Nanobody design against an Actinomycetota glutaredoxin domain-containing protein

Target sequence: MAARSDVSQDVATDNQLIMYSTPWCGYCRRLKSQMDRAGIPYTEIDITDDPESTAFVESVNGGNQTVPTVRLPDGRALTNPTLPQLTAALAATS

Starting nanobody, numbered sequentially along the chain: QVKLEESGGGLVQAGGSLRLSCAASGSDLLIGNMGWFRQAPGKEREFVADIYLEDDDIYYADSVKGRFTIYRDNYKNTVYLQMNSLKPEDTAVYYCNAQEEDYGPIYWGQGTQVTVSS

Predicted complex (target, then binder):
């Protein structure tokens, strides 16, 4: 069988959008599905057993472990964003 | 405070159909989504389907797409899972699940057994 010709490094380097979640979170599952359908690449981190990720989520939510929380490539965080809010934030430039 | 009551499970031959129901009750709660998970013996509980009540968005696990249909009663906090073309692999305890709006608390039903014989 012919090798796939084109595993692009761009796919590997596009994981700058991070979504923090927990296993049974319906809103997390919906946001993931919306991002998948929109072709928005992201990395999911389950905070359940990850003290560093939990600390980050708490730091941007006033001490609460609120999910889904999304960290943008520029370092900003959004809590439970709608897809339009997320895409607008991704498009913004300083 | 939210109670979820499942019904409709049972024993069915492969290729058959069942319809599960889940009724949510409780005072003063705004449910954002309802759905179904299942757990087969020796396996972790897995997502099956859910529906978001504000806009009727629906999501299915790949393993049930085209065979299962989730829908709701427009006037009640009740969701249904129509399961067609059942396979022995669908044998599991099926759990209703609900989450309050604004990423609120998650509630589980007691589970209803579905057994698909070959």
């Amino acid at each position: 069988m012919a090798a796939r010709s084109d595993v692009s490094q761009d796919v590997a380097t596009d994981n700058q959008l991070i979504m923090y979640s927990t296993p049974w979170c319906g809103y997390c599952r919906r946001l993931k599905s919306q991002m998948d359908r929109a072709g928005i690449p992201y990395t999911e981190i389950d905070i359940t057993d990850d003290p560093e990720s939990t600390a980050f989520v708490e730091s941007v939510n006033g001490g609460n472990q609120t999910v889904p929380t999304v960290r943008l490539p520029d370092g900003r965080a959004l809590t439970n964003p709608t897809l339009p809010q997320l895409t607008a934030a991704l498009a913004a430039t300083s | 405070q939210v109670k979820l009551e499942e019904s409709g499970g049972g024993l069915v031959q492969a290729g058959g159909s069942l319809r599960l129901s889940c009724a949510a009750s409780g005072s003063d709660l705004l449910i954002g989504n309802m759905g179904w998970f299942r757990q087969a013996p020796g396996k972790e509980r897995e997502f099956v389907a859910d529906i978001y009540l504000e806009d009727d968005d629906i999501y299915y696990a790949d393993s049930v797409k085209g065979r299962f249909t989730i829908y709701r009663d427009n006037y009640k906090n009740t969701v249904y899972l129509q399961m067609n073309s059942l396979k022995p692999e669908d044998t599991a305890v099926y759990y209703c699940n609900a989450q309050e709006e604004d990423y609120g608390p998650i509630y589980w039903g007691q589970g209803t057994q579905v057994t698909v014989s070959s």

Every structure described here, and every gain, loss or lack of effect, is a computational estimate rather than a measurement.

What happens when the starting nanobody takes Y59F in CDR2 and Y103R in CDR3? The candidate ranks lower. Originally, binder Tyr59 rests against target Arg30 and Ser33, and Tyr103 against target Tyr27, Thr66 and Asn80. The new complex cannot be modelled reliably, so neither change can be singled out. The starting design remains the template, the best design so far, on which each candidate is built and against which it is judged.

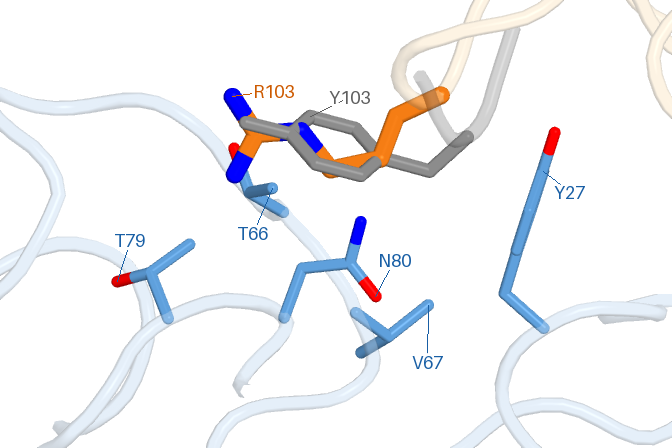
Y103R beside target Tyr27, Thr66 and Asn80, with the old side chain gray, the new one orange and target residues blue. Throughout, dashed lines are the polar contacts of just the one model drawn; a bond that most other predictions lack is treated as absent in the text.

How does Y52F in CDR2 fare? The modelled interaction gets stronger. Binder Tyr52 hydrogen-bonds to the backbone of target Gly26 and lies against Gly26, Tyr27 and Arg30. Phenylalanine gives up the bond but keeps the packing, suggesting that the hydroxyl does not repay the cost of taking it out of water. This candidate becomes the template.

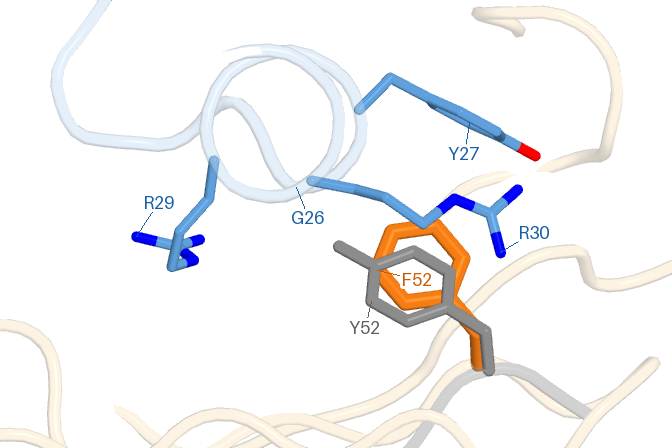
Y52F with target Gly26, Tyr27, Arg29 and Arg30.

What does Y103N do in CDR3? The ranking hardly moves, and the template stays. Binder Tyr103 now sits against target Thr66, Thr79 and Asn80. Asparagine loses Thr79 but hydrogen-bonds to the backbone of Val67, while binder Phe37 picks up target Pro23. A large ring seems dispensable at 103.

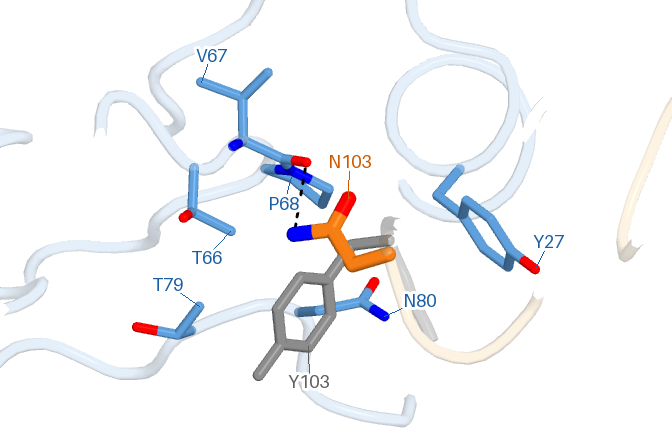
Y103N with target Thr66, Val67, Thr79 and Asn80.

What is the effect of F52L? This candidate is predicted to bind more weakly. Leucine still meets target Gly26 and Arg30, but not Tyr27, and binder Tyr103 loses target Thr79. Binder Asp50 gains packing with target Arg29, yet a branched side chain apparently covers this helix less well than a flat ring.

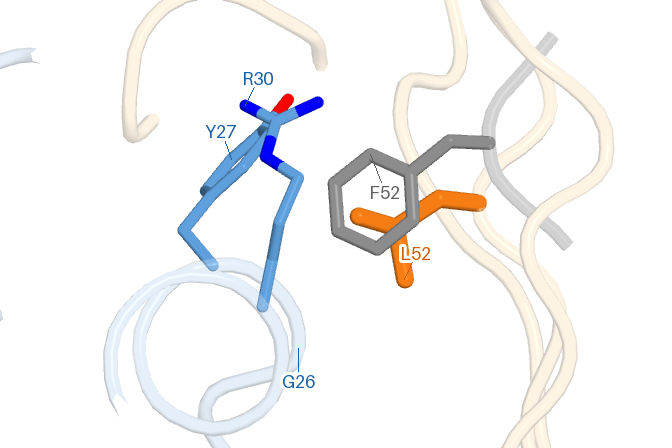
F52L with target Gly26, Tyr27 and Arg30.

What about D55N in CDR2 with Q99V in CDR3? The modelled interface is about as good as before, so neither is kept. Removing the charge at binder position 55 breaks its salt bridge to target Arg30, but binder Asp57 forms one instead, which may compensate. Valine at 99 leans on target Tyr27 just as glutamine does.

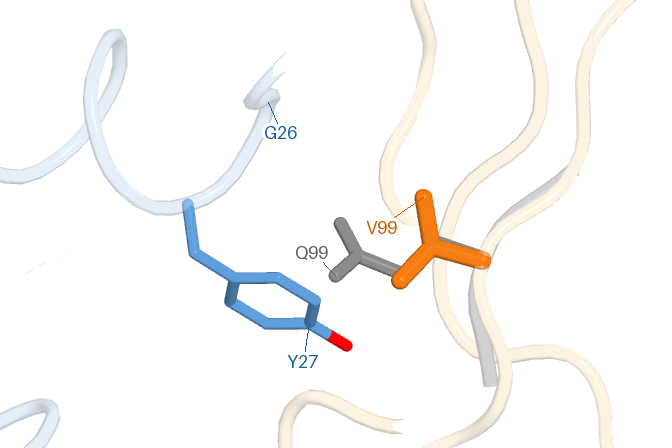
Q99V with target Gly26 and Tyr27.

How do D50G and F52V, both in CDR2, work together? The modelled interface deteriorates. Glycine forfeits the salt bridge from binder Asp50 to target Arg29, and valine at 52 reaches only Arg30, leaving Gly26 and Tyr27. New contacts, including a hydrogen bond from binder Glu54 to target Tyr27, do not make up the difference. Either change, or both, could be responsible.

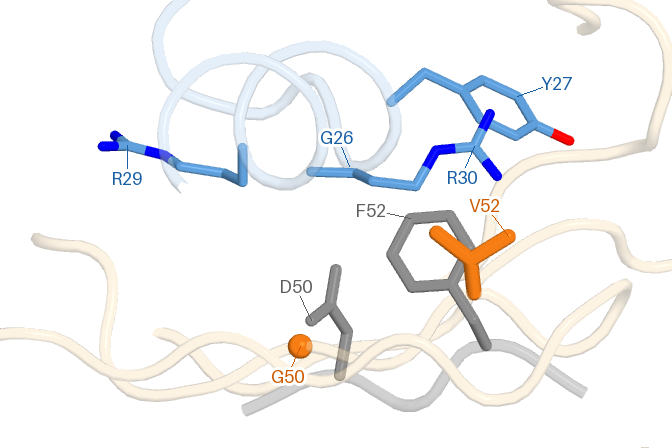
F52V and D50G with target Gly26, Tyr27, Arg29 and Arg30.

What comes of pairing D102I and Y103G in CDR3? The pair is expected to enhance affinity, and both enter the template. Isoleucine, like the aspartate before it, only brushes target Tyr27 and Asn80, and now also Thr66. Glycine trades the packing of Tyr103 for glancing contacts. Elsewhere, binder Asp57 gains a salt bridge to target Arg30, and binder Gln99 a hydrogen bond to the target Gly26 backbone. Shedding a charge and a bulky ring may let the loop settle, though their contributions cannot be separated.

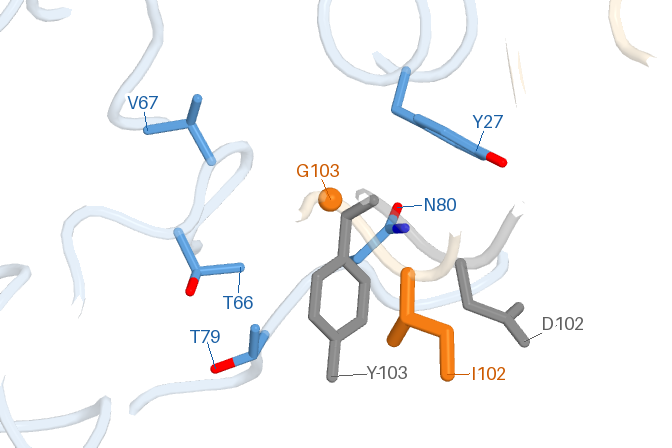
Y103G and D102I with target Tyr27, Thr66, Val67, Thr79 and Asn80.

Where does N97F, at the base of CDR3, lead? The candidate ranks far lower. Binder Asn97 just grazes target Trp24, and phenylalanine only grazes Trp24 and Arg29. The ring may be too bulky here, but these faint contacts do not explain so large a drop.

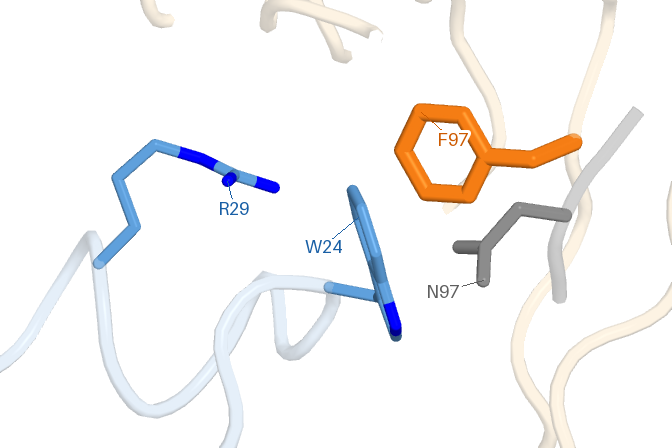
N97F with target Trp24 and Arg29.

And N97Y at the same position? The modelled interaction gets weaker. Unlike asparagine, tyrosine presses against target Trp24 and hydrogen-bonds to the backbone of Trp24 and Gly26. Those bonds may explain why it costs less than phenylalanine, but neither ring matches the small, polar Asn97, which stays.

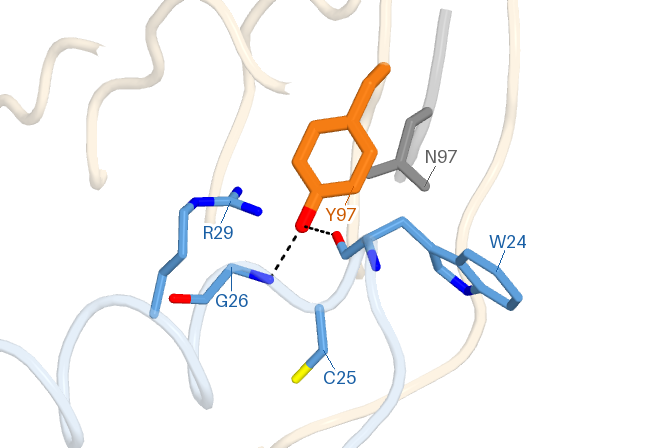
N97Y with target Trp24, Cys25, Gly26 and Arg29.

How does F52L behave now that CDR3 has changed? It is again expected to reduce affinity. Leucine loses target Tyr27, and the hydrogen bond from binder Gln99 to target Gly26 disappears. Added packing on target Pro23 and Arg29 does not rescue it, strengthening the case for a ring at 52.

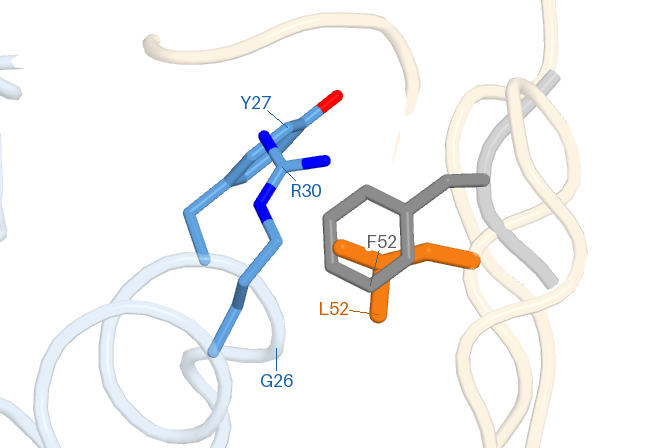
F52L with target Gly26, Tyr27 and Arg30.

What do I102L and G104I do to CDR3? Predicted binding is essentially unchanged, as is the template. Leucine at 102 skims target Thr66 and Asn80 but no longer Tyr27. Isoleucine at 104 settles against Thr66, where glycine has no lasting contact, yet the pair brings no net benefit.

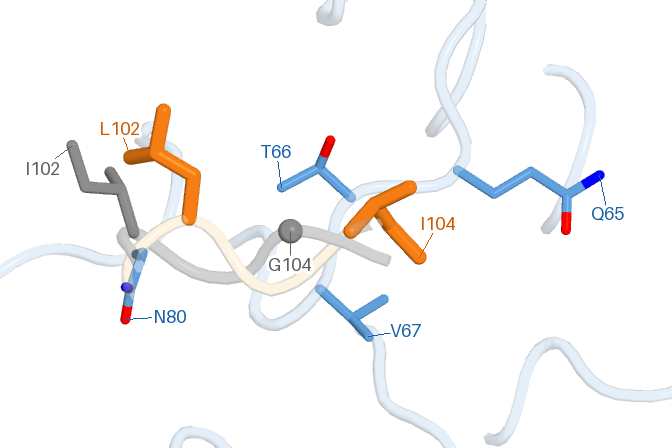
I102L and G104I with target Gln65, Thr66, Val67 and Asn80.

What follows from F52Y combined with G104Q? The candidate ranks lower. The restored hydroxyl at binder position 52 hydrogen-bonds to the backbone of target Gly26 and Tyr27, and binder Ile102 gains packing, while Gln104, like glycine, finds no stable partner. The result fits the earlier preference for Phe52, although Gln104 may contribute.

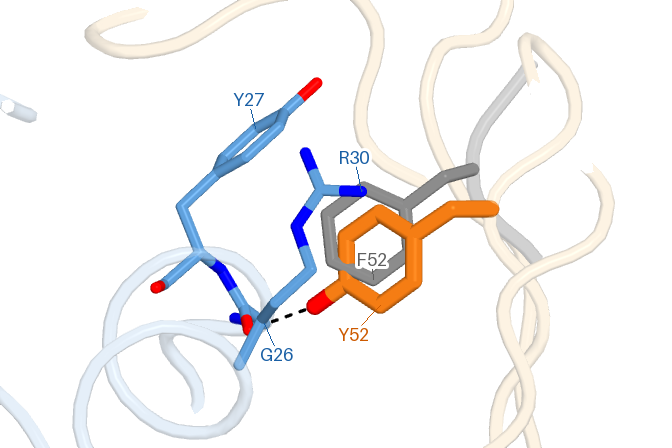
F52Y with target Gly26, Tyr27 and Arg30.

How does G32L in CDR1 fare alongside G103P? The modelled interaction holds roughly level, and neither is adopted. Leucine turns a light touch on target Tyr27 into real packing, and binder Glu100 and Ile102 also engage that residue. However, Pro103 retains only a faint contact with target Thr66, and binder Asp57 loses its salt bridge to target Arg30. Gains and losses may cancel.

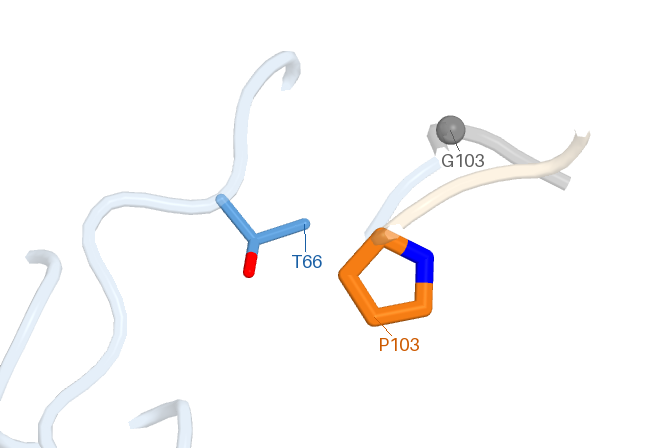
G103P near target Thr66, with the old binder laid onto the new pose.

What happens with E54T and Y59D in CDR2? The candidate ranks about level with the template, which stays. Neither residue at binder position 54 holds on to the target. Aspartate at 59 gives up the tyrosine's packing on target Arg30 without forming a salt bridge, while binder Gln99 gains target Cys25. Tyr59 therefore looks replaceable.

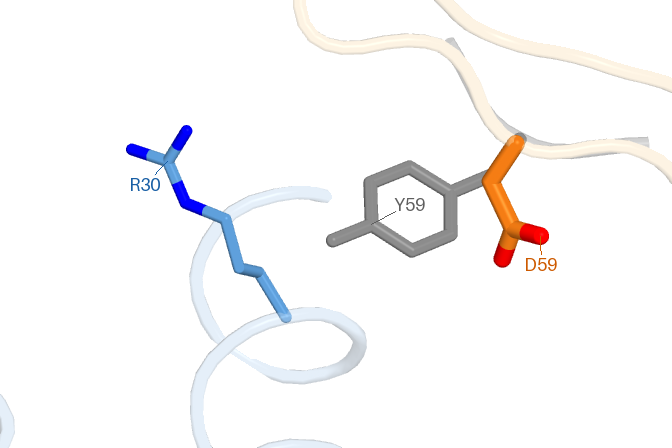
Y59D with target Arg30.

What does N33P do in CDR1? The candidate is predicted to bind much more tightly. Binder Asn33 only skirts target Gly26 and Tyr27, whereas proline sits snugly against both. Binder Ile102 now packs against target Tyr27 and Thr66 and hydrogen-bonds to Tyr27 through its own backbone, although binder Gln99 loses its bond to Gly26. Proline's compact, nonpolar ring probably fits this surface and may also stiffen the loop. N33P joins the template.

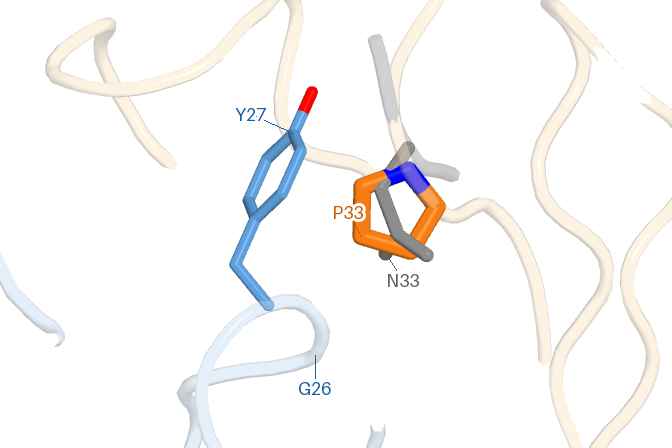
N33P with target Gly26 and Tyr27.

How about G32E, next door? The modelled interface deteriorates. Where binder Gly32 scarcely meets target Tyr27, glutamate hydrogen-bonds to it through the binder backbone, and binder Asp57 adds packing on target Arg30. These contacts do not explain the decline, though an unpaired charge or the loss of glycine's flexibility might.

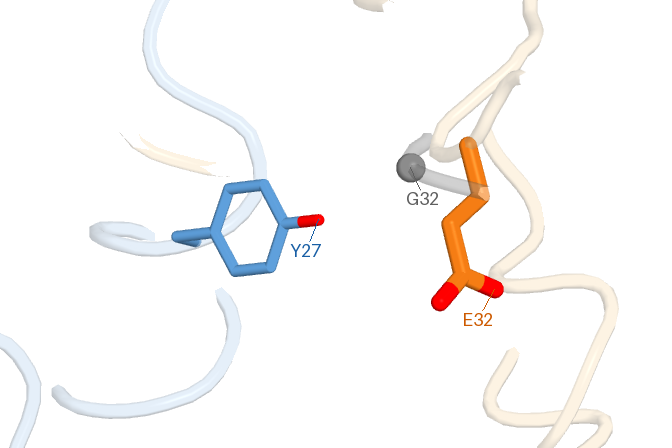
G32E with target Tyr27.

What is the effect of D56G in CDR2? Predicted affinity stays much the same, and the change is not kept. Neither aspartate nor glycine has a persistent target contact, so this charge appears to contribute little.

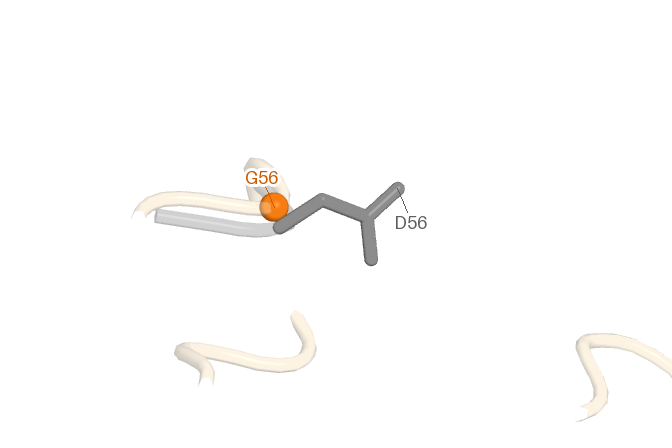
D56G, with no target residue close enough to be drawn.

What does P33R do? The modelled interaction gets much weaker. Arginine still lies against target Gly26 and Tyr27, but the backbone of binder Ile102 loses its hydrogen bond to Tyr27. A long, flexible side chain probably cannot reproduce proline's fit, and its positive charge may be unwelcome on a helix bearing Arg29 and Arg30.

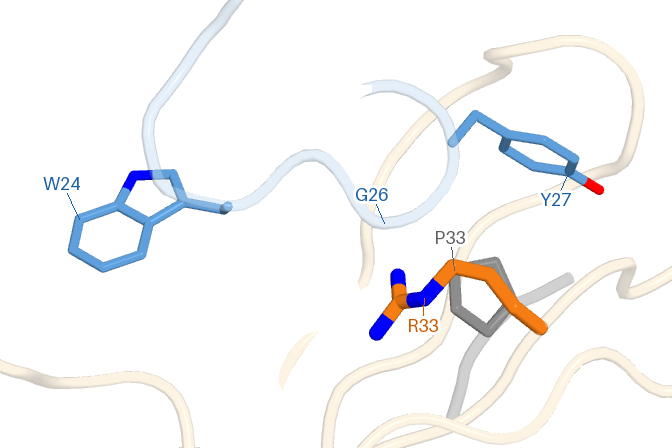
P33R with target Trp24, Gly26 and Tyr27.

The best design overall carries N33P, Y52F, D102I and Y103G. It ranks far higher than the start, and its interface is predicted with confidence.

Final sequence: QVKLEESGGGLVQAGGSLRLSCAASGSDLLIGPMGWFRQAPGKEREFVADIFLEDDDIYYADSVKGRFTIYRDNYKNTVYLQMNSLKPEDTAVYYCNAQEEIGGPIYWGQGTQVTVSS

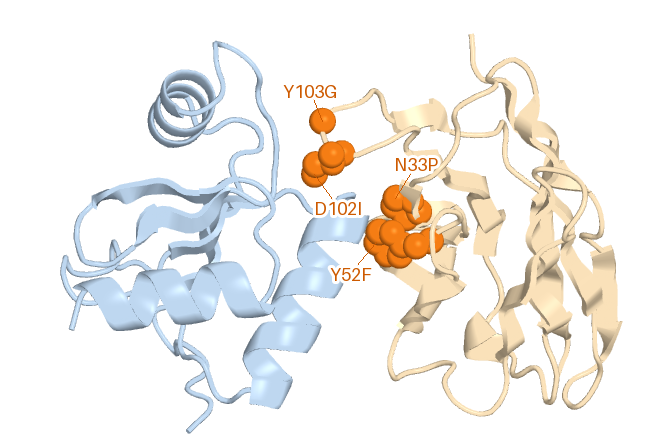
The final complex, with the target pale blue, the binder pale orange and side chains that differ from the start as orange spheres.

What does this target want from a binder? The predictions favor close, nonpolar packing around target Gly26 and Tyr27: proline at binder position 33 and phenylalanine at 52. They also favor Ile102 with Gly103, as a pair, with Ile102 reaching target Tyr27, Thr66 and Asn80. Binder Gln99 adds packing on Tyr27, a role valine can also fill.

The favored design meets the target's arginines with acids, binder Asp50 for Arg29, and Asp55 and Asp57 for Arg30, where one may cover for the other. In the binder framework, Phe37, Arg45 and Trp108 surround target Trp24, and Phe47 lies against Arg29, though none of these is varied. Binder positions 54, 56 and 59 appear tolerant.

The predictions disfavor aromatic rings at binder position 97, arginine at 33, glutamate at 32, and leucine or tyrosine in place of Phe52. Extra hydrogen bonds alone are a poor guide, since several candidates gain them and still rank lower.